Minibinder design against a Nocardioides flavin reductase family protein

The target was a flavin reductase family protein from Nocardioides.

Target sequence: MTATADAFKAAFRRHPAGVAIVVGEGEAGPVGITASSVASVSAAPPMLSFSLARGGASAGVIAGSERIAVMLLTTGHKGLAESFARSGGDRFTPDQPWRHSPDALPVVEGAAAVLHGSVTRVVPAGDSWLVLVTVDDVVLGEAGDPLVYHDRRWWTPAELREEALAAPDAEA

Starting binder sequence: LDAFIASLDKEQVRRYLRYIVKALAEAVDRGEPIDTFLELNRMFSRALRKKKGGKYAAYGNDNNDLFQ

Structure prediction before any mutation:
Amino acid sequence: MTATADAFKAAFRRHPAGVAIVVGEGEAGPVGITASSVASVSAAPPMLSFSLARGGASAGVIAGSERIAVMLLTTGHKGLAESFARSGGDRFTPDQPWRHSPDALPVVEGAAAVLHGSVTRVVPAGDSWLVLVTVDDVVLGEAGDPLVYHDRRWWTPAELREEALAAPDAEA
Amino acid sequence: LDAFIASLDKEQVRRYLRYIVKALAEAVDRGEPIDTFLELNRMFSRALRKKKGGKYAAYGNDNNDLFQ
């Protein structure tokens, strides 16, 4: 690992990220991963992106899937996010908050949002793939407390105080 | 190709899906077009679902066809 690569990782530990789970369809059932790279890309058409690490067993399955489901997570989903982030973690077990339907991929119960779509592009990007998804259906849940990953820890945002916002001496 | 895919049993379809996924990953890494592999994956995935009665696999809650 180079000195630049170490500094790059250190820099991104300082950048908070929302946490999602991405689900696709494998030959033996659903496949999923935790992602902290989900980003809005376009509103017209609706598109999102995320990164997949190359060499993971799930990468080709997810990138090749006919359908993709992306769940934006809340603090109640911390344990689920940990399980889907860890190699060998439990996935799609009866004690996890999955809602199953014969007509669709499983989705996370209580997610802040579920975005459904299809992969439209996969681009190699160093040790990762950048995946673009065109979104064709969005299901909003209760907003909840967002799950955030930052500095190798799990957080939820605190709103800036209205008094500070109304008279912000840091606005300058 | 539809008739060929229709002639396969579930495990044969799974084997093709595993091969297609591997080929797709190799094509992405080489910067090659992947459209054919995406379409093949869609065709074989639909065929697998059709052999299960047109349904996505269920998990854990009540019913079901948990995890093969």

All structures and outcomes described here were computed predictions, and no affinity was measured.

The first step put glutamate in place of the binder's Leu66, which was predicted to be neutral. This loop leucine had no stable contact with the target, and the glutamate only grazed target Ala85, so there was apparently little to gain or lose. The starting sequence remained the working design.

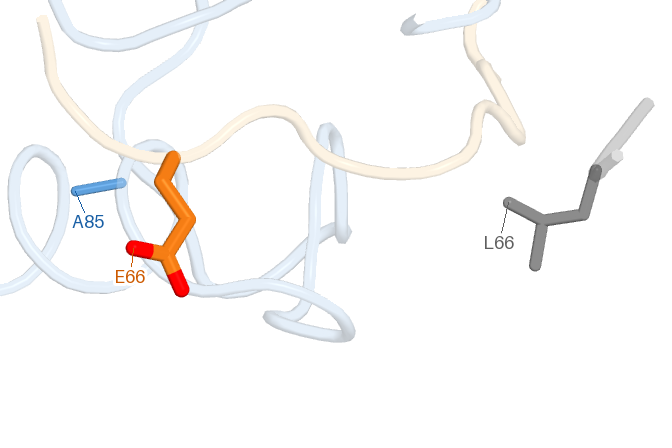
Glutamate in place of Leu66 near target Ala85, with the old binder overlaid on the new pose, the old side chain gray, the new one orange and the target residue blue. Each close-up shows one of several predicted models, with close polar atoms joined by dashes; some don't hold up in repeat predictions, and the text doesn't count them.

Lysine in place of Arg42, in helix 3, left predicted affinity about the same and was not kept. Both side chains lay against target Glu66, and either long, positively charged residue seemed to suit that acidic neighbor.

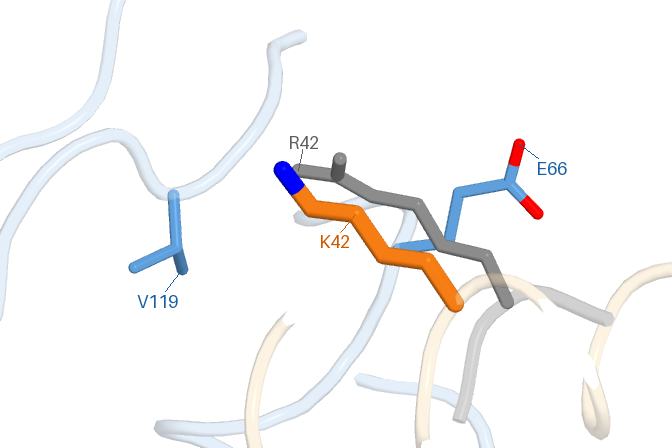
Lysine in place of Arg42, with target Glu66 and Val119.

Histidine in place of Arg49, further along helix 3, was disfavored by the calculation and dropped. The arginine had rested on target Glu25 and formed salt bridges with both Glu25 and Glu66, whereas the variant could not be placed reliably on the target. Histidine is shorter and mostly uncharged at neutral pH, so it probably could not link these carboxylates.

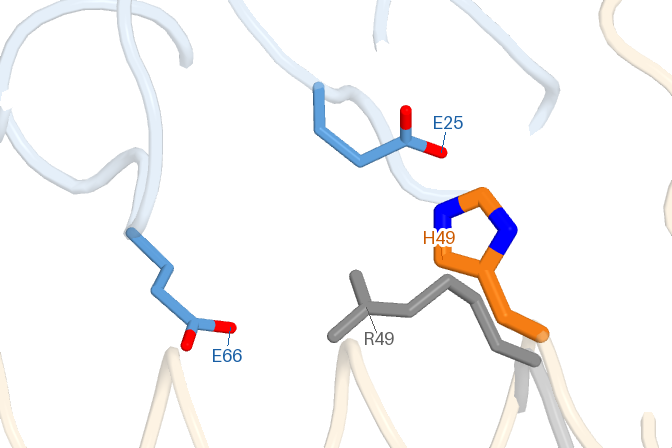
Histidine in place of Arg49, with target Glu25 and Glu66.

The next step combined leucine in place of Ala57 with glutamate in place of Leu66, and the pair was predicted to be neutral. In helix 4, the alanine's faint contacts gave way to leucine packing against target Ala28 and Gly29, while the new glutamate brushed target Ala53 and Ala85. Binder Asp62 gained a hydrogen bond to target Ser58, and binder Phe67 met target Thr34. These added contacts brought no evident benefit, and the working design stayed as it was.

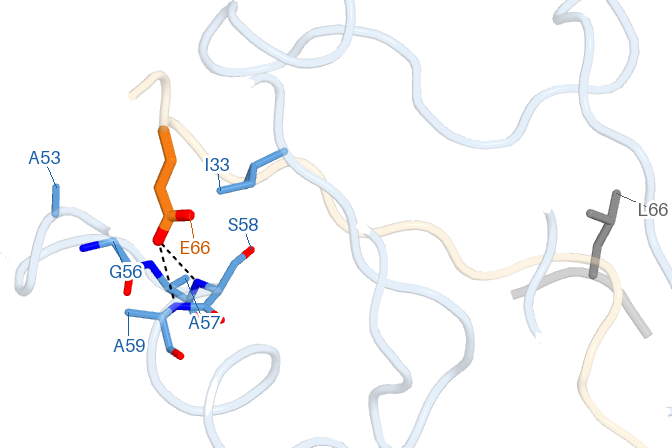
Glutamate in place of Leu66, with the old binder overlaid, near target Ile33, Ala53 and Gly56 to Ala59.

With phenylalanine in place of Leu24 and lysine in place of Arg42, predicted affinity was higher, and both changes entered the working design. The leucine, in helix 2, had only skimmed target Ala63 and Gly64. Phenylalanine packed against those residues and also reached target Gly60 and Trp129, while the lysine kept the contact with target Glu66. Small residues leave a helix surface open to a flat ring, and the lysine had been neutral alone, so phenylalanine was the likelier source of the gain.

The binder also shifted. Its Lys55 and Tyr56 lost contacts around target Pro102, Tyr56 settled against target Gly29, and binder Asn61 gained a backbone hydrogen bond to target Arg91.

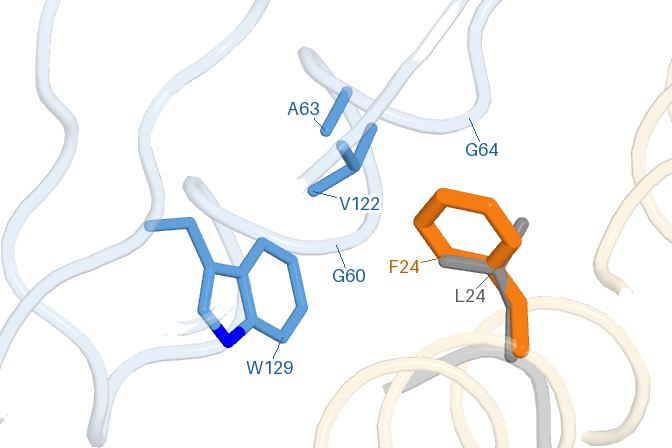
Phenylalanine in place of Leu24, with target Gly60, Ala63, Gly64, Val122 and Trp129.

Tyrosine in place of Phe24, histidine in place of Arg46 and tryptophan in place of Tyr56 together made the binder far less likely to bind, by the model, and were discarded. No dependable binding arrangement emerged. The changes added a hydroxyl to the ring beside target Trp129, removed a helix 3 salt bridge to target Glu66, and enlarged a helix 4 residue that had lain on target Ala28 and Gly29. Any of them could have contributed.

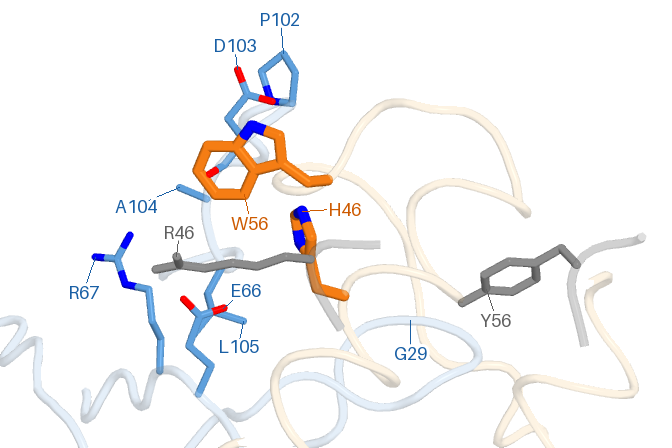
Tryptophan in place of Tyr56 and histidine in place of Arg46, overlaid on the earlier pose, with target Gly29, Glu66, Arg67 and Pro102 to Leu105.

Lysine in place of Arg49, paired with isoleucine in place of Leu66, was predicted to be deleterious, and neither was kept. The arginine had bridged target Glu25 and Glu66, and in the working design's shifted pose the leucine had lain against target Thr34, Ala35, Ala85 and Trp154. Neither replacement held a consistent contact, and the bond from binder Asn61 to target Arg91 disappeared. Positive charge alone may not have been enough at position 49, though the two changes could not be separated.

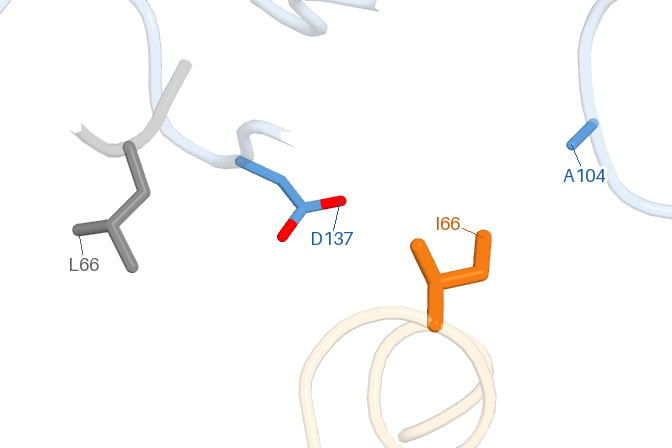
Isoleucine in place of Leu66, with the old binder overlaid, near target Ala104 and Asp137.

Proline in place of Ala58, in helix 4, was neither favored nor disfavored by the calculation and was left out. A light touch on target Ala28 vanished, as did the contacts of binder Asn61 with target Arg91 and binder Phe67 with target Tyr149. This suggested that those contacts near the binder's C-terminus mattered little.

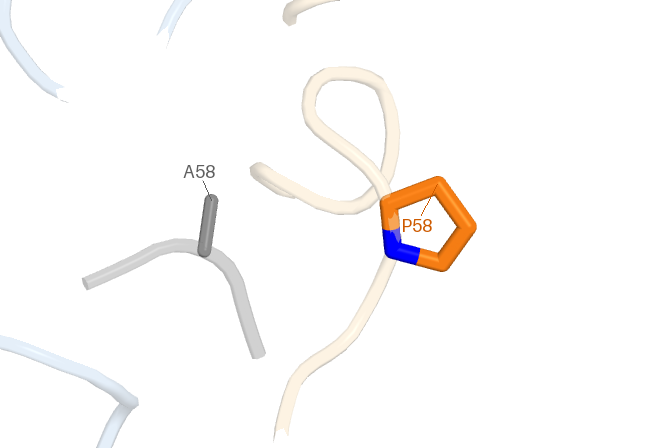
Proline in place of Ala58, with the old binder overlaid and no target residue near enough to draw.

Histidine in place of Arg18, isoleucine in place of Phe24 and methionine in place of Ala57 gave much lower predicted affinity, and the working design was unchanged. The variant had no trustworthy placement on the target. It gave up a helix 2 arginine that had formed a salt bridge with target Glu27, traded the flat ring beside target Trp129 for a branched side chain, and added bulk where alanine had just reached target Ala28. The loss could not be assigned to any one of these.

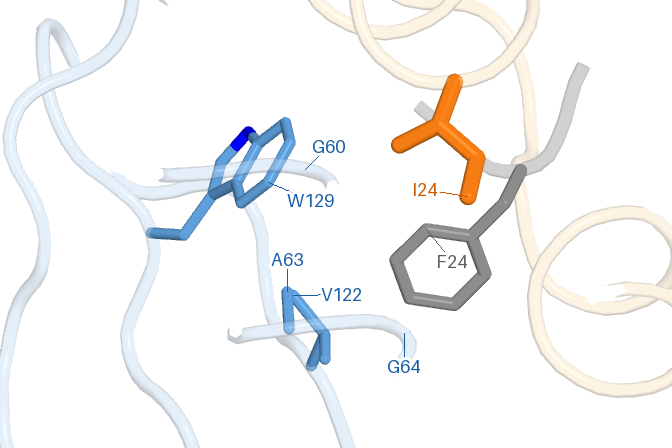
Isoleucine in place of Phe24, with target Gly60, Ala63, Gly64, Val122 and Trp129.

Glutamate in place of Leu66 was then tried on the current working design, where it gave higher predicted affinity and was carried forward. The leucine's packing on target Thr34, Ala35, Ala85 and Trp154 was lost, along with the bond from binder Asn61 to target Arg91, and the glutamate found no lasting partner. The contacts did not explain the gain. The same change had been neutral in the starting sequence, so its effect appeared to depend on the rest of the design.

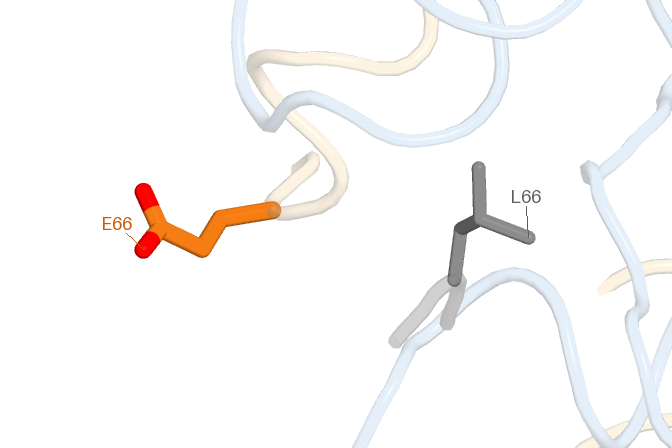
Glutamate in place of Leu66, with the old binder overlaid and no target residue close enough to show.

Serine in place of Asn41, in helix 3, was strongly disfavored by the calculation and set aside. The asparagine had made only glancing contact with target Gly64, Ser65 and Glu66, yet without it the model could not settle on a binding arrangement. Such light contacts did not account for so large a loss, though the longer amide side chain may have supported the local fit in a way serine could not.

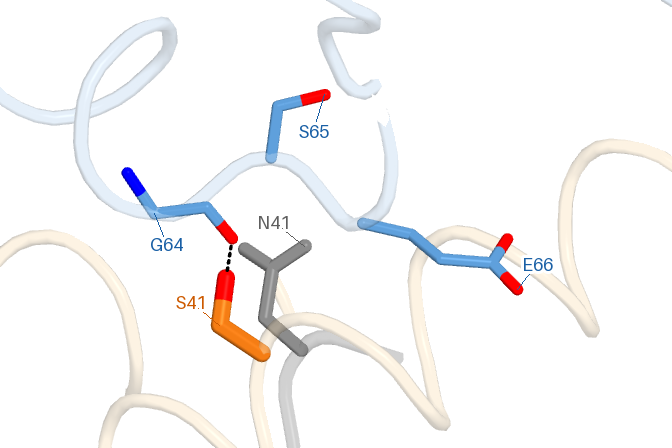
Serine in place of Asn41, with target Gly64, Ser65 and Glu66.

Glutamate in place of Asp35, methionine in place of Leu38 and phenylalanine in place of Lys55 were together predicted to be beneficial, and all three joined the working design. In helix 3, neither acid at position 35 engaged the target consistently, and the methionine lay against target Val119 where leucine had met target Gly64. In helix 4, the lysine had lacked a regular partner, whereas phenylalanine nestled against target Glu25 and the loop from Pro102 to Leu105, with a hydrogen bond between its backbone and that of Pro102. Binder Tyr56 had made these same contacts in the starting design, which suggested that the loop suits an aromatic ring.

The pose moved as well, bringing binder Asp29 against target Trp129 and breaking the salt bridge from binder Arg14 to target Glu27. None of the three changes was tested alone, so the gain belonged to the set.

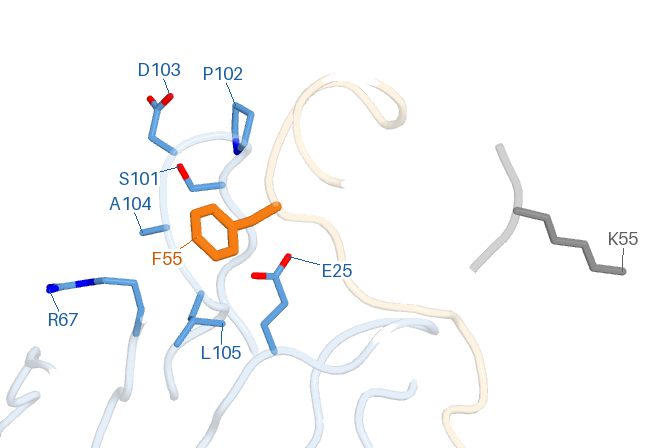
Phenylalanine in place of Lys55, with the old binder overlaid, beside target Glu25, Arg67 and Ser101 to Leu105.

With leucine in place of Arg18 and glutamine in place of Asn63, the design was much less likely to bind, by the model, and both were dropped. Leucine still lay against target Glu27 but could not form the arginine's salt bridge. In helix 4, where asparagine had held no persistent contact, glutamine hydrogen-bonded to the backbone of target Gly32 and rested on target Arg91. Binder Val28 gained contact with target Pro124, while binder Phe24 lost target Gly60. The missing charge pair was a plausible cause, although this step did not isolate it.

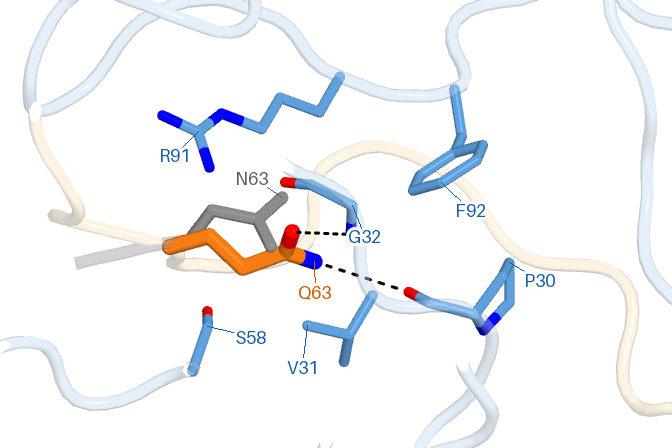
Glutamine in place of Asn63, with target Pro30 to Gly32, Ser58, Arg91 and Phe92.

Phenylalanine in place of Gly54, in the loop before helix 4, was predicted to be strongly deleterious and was not kept. The glycine had brushed target Pro102, and the new ring found no stable contact. The binder shifted, and its Phe55 lost both the packing on target Glu25 and the backbone bond to target Pro102. Binder Asp29 no longer packed against target Trp129, though binder Arg14 regained its salt bridge to target Glu27. Glycine's small size or backbone freedom probably helped seat the neighboring Phe55.

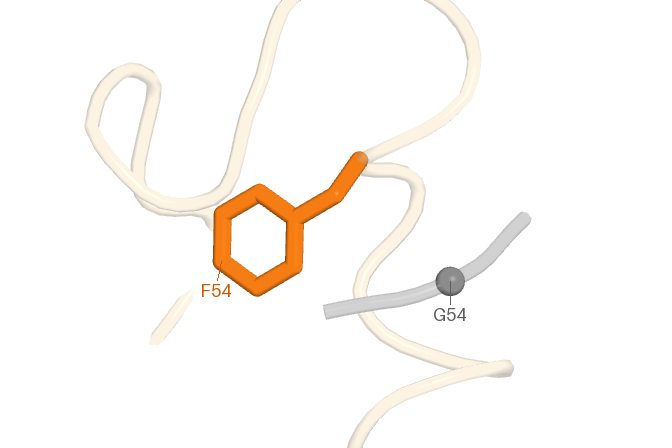
Phenylalanine in place of Gly54, with the old binder overlaid and no target residue within drawing range.

Asparagine in place of Lys52, in helix 3, was favored by the calculation and became part of the working design. The lysine had only grazed target Gly29, and the asparagine made no regular contact, but the salt bridge from binder Arg14 to target Glu27 returned. The benefit may therefore have been indirect.

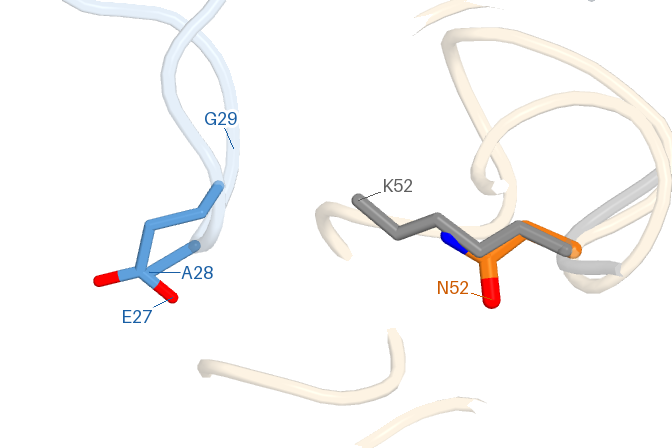
Asparagine in place of Lys52, with target Glu27, Ala28 and Gly29.

Glutamine in place of Arg18, tyrosine in place of Phe24 and alanine in place of Arg49 left predicted affinity far lower and were discarded. No reliable complex was predicted. The two arginines had supplied salt bridges to target Glu27, Glu25 and Glu66, which uncharged replacements could not make, and tyrosine added a polar group to the ring that had lain on the target helix and Trp129. Their separate effects remained unknown.

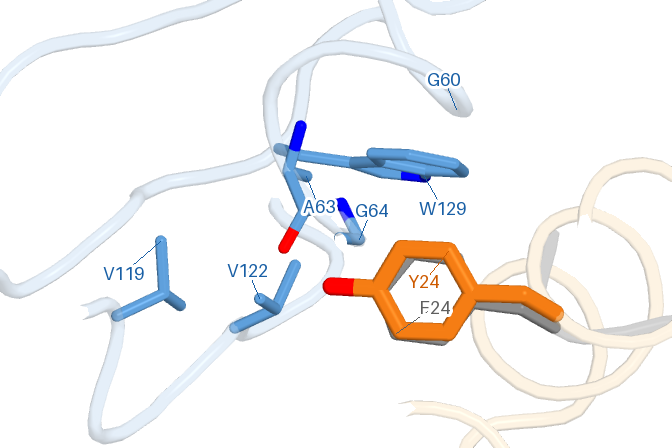
Tyrosine in place of Phe24, overlaid on the earlier pose, with target Gly60, Ala63, Gly64, Val119, Val122 and Trp129.

Tyrosine in place of Arg14, in helix 2, made the design far less likely to bind, by the model, and was left out. The arginine had held target Glu27 through packing, a salt bridge and a hydrogen bond to its backbone, while the variant could not be positioned with any certainty. A rigid, uncharged ring presumably could not reproduce that grip.

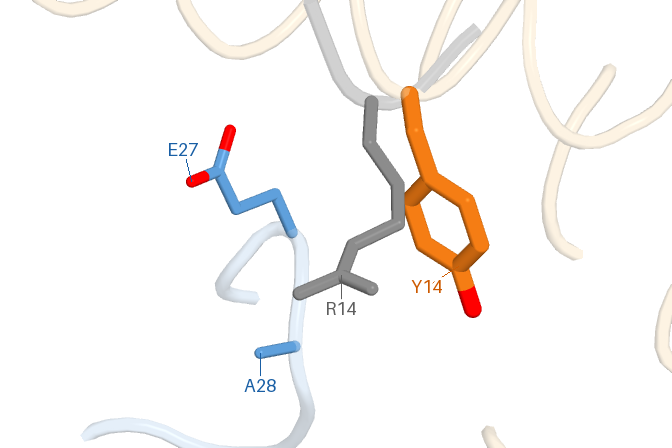
Tyrosine in place of Arg14, with target Glu27 and Ala28.

The best design overall was the one reached with asparagine in place of Lys52. It differed from the start by Phe24, Glu35, Met38, Lys42, Asn52, Phe55 and Glu66. Its predicted affinity was far higher than that of the starting binder, and its interface was modelled with confidence.

Final binder sequence: LDAFIASLDKEQVRRYLRYIVKAFAEAVDRGEPIETFMELNKMFSRALRKKNGGFYAAYGNDNNDEFQ

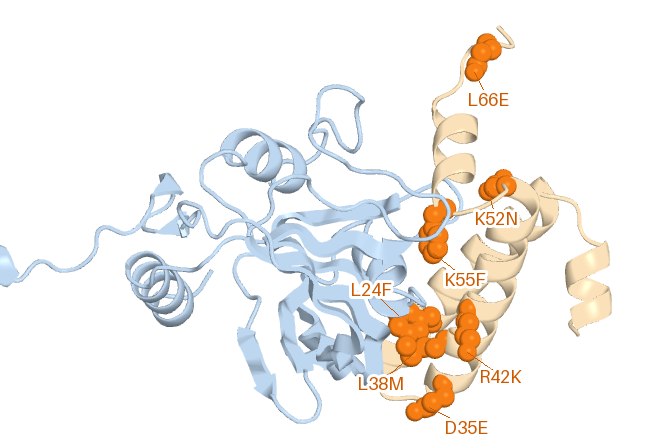
The whole final complex, with the target pale blue, the binder pale orange and the side chains that differ from the start as orange spheres.

Against this target, the predictions favored long, positively charged side chains facing a group of glutamates. Binder Arg14 and Arg18 paired with target Glu27, binder Arg46 with target Glu66, and binder Arg49 with both target Glu25 and Glu66, while binder position 42 accepted lysine or arginine. The favored designs also carried two phenylalanines, each introduced alongside other changes: Phe24 on the small residues of the target helix beside Trp129, and Phe55 on the target loop from Pro102 to Leu105. Binder Val21, Ala25, Val28, Ile34 and Met38 supplied nonpolar packing around target Val61, Val119, Val122 and Trp129, and binder Asp29 paired with target Arg54.

The predictions disfavored every variant that replaced binder Arg14, Arg18, Arg46, Arg49 or Phe24, although only Arg14 and Arg49 were replaced alone. They also argued against shortening binder Asn41 to serine or putting a bulky ring at Gly54. Extra contacts near the binder's C-terminus brought no clear predicted benefit.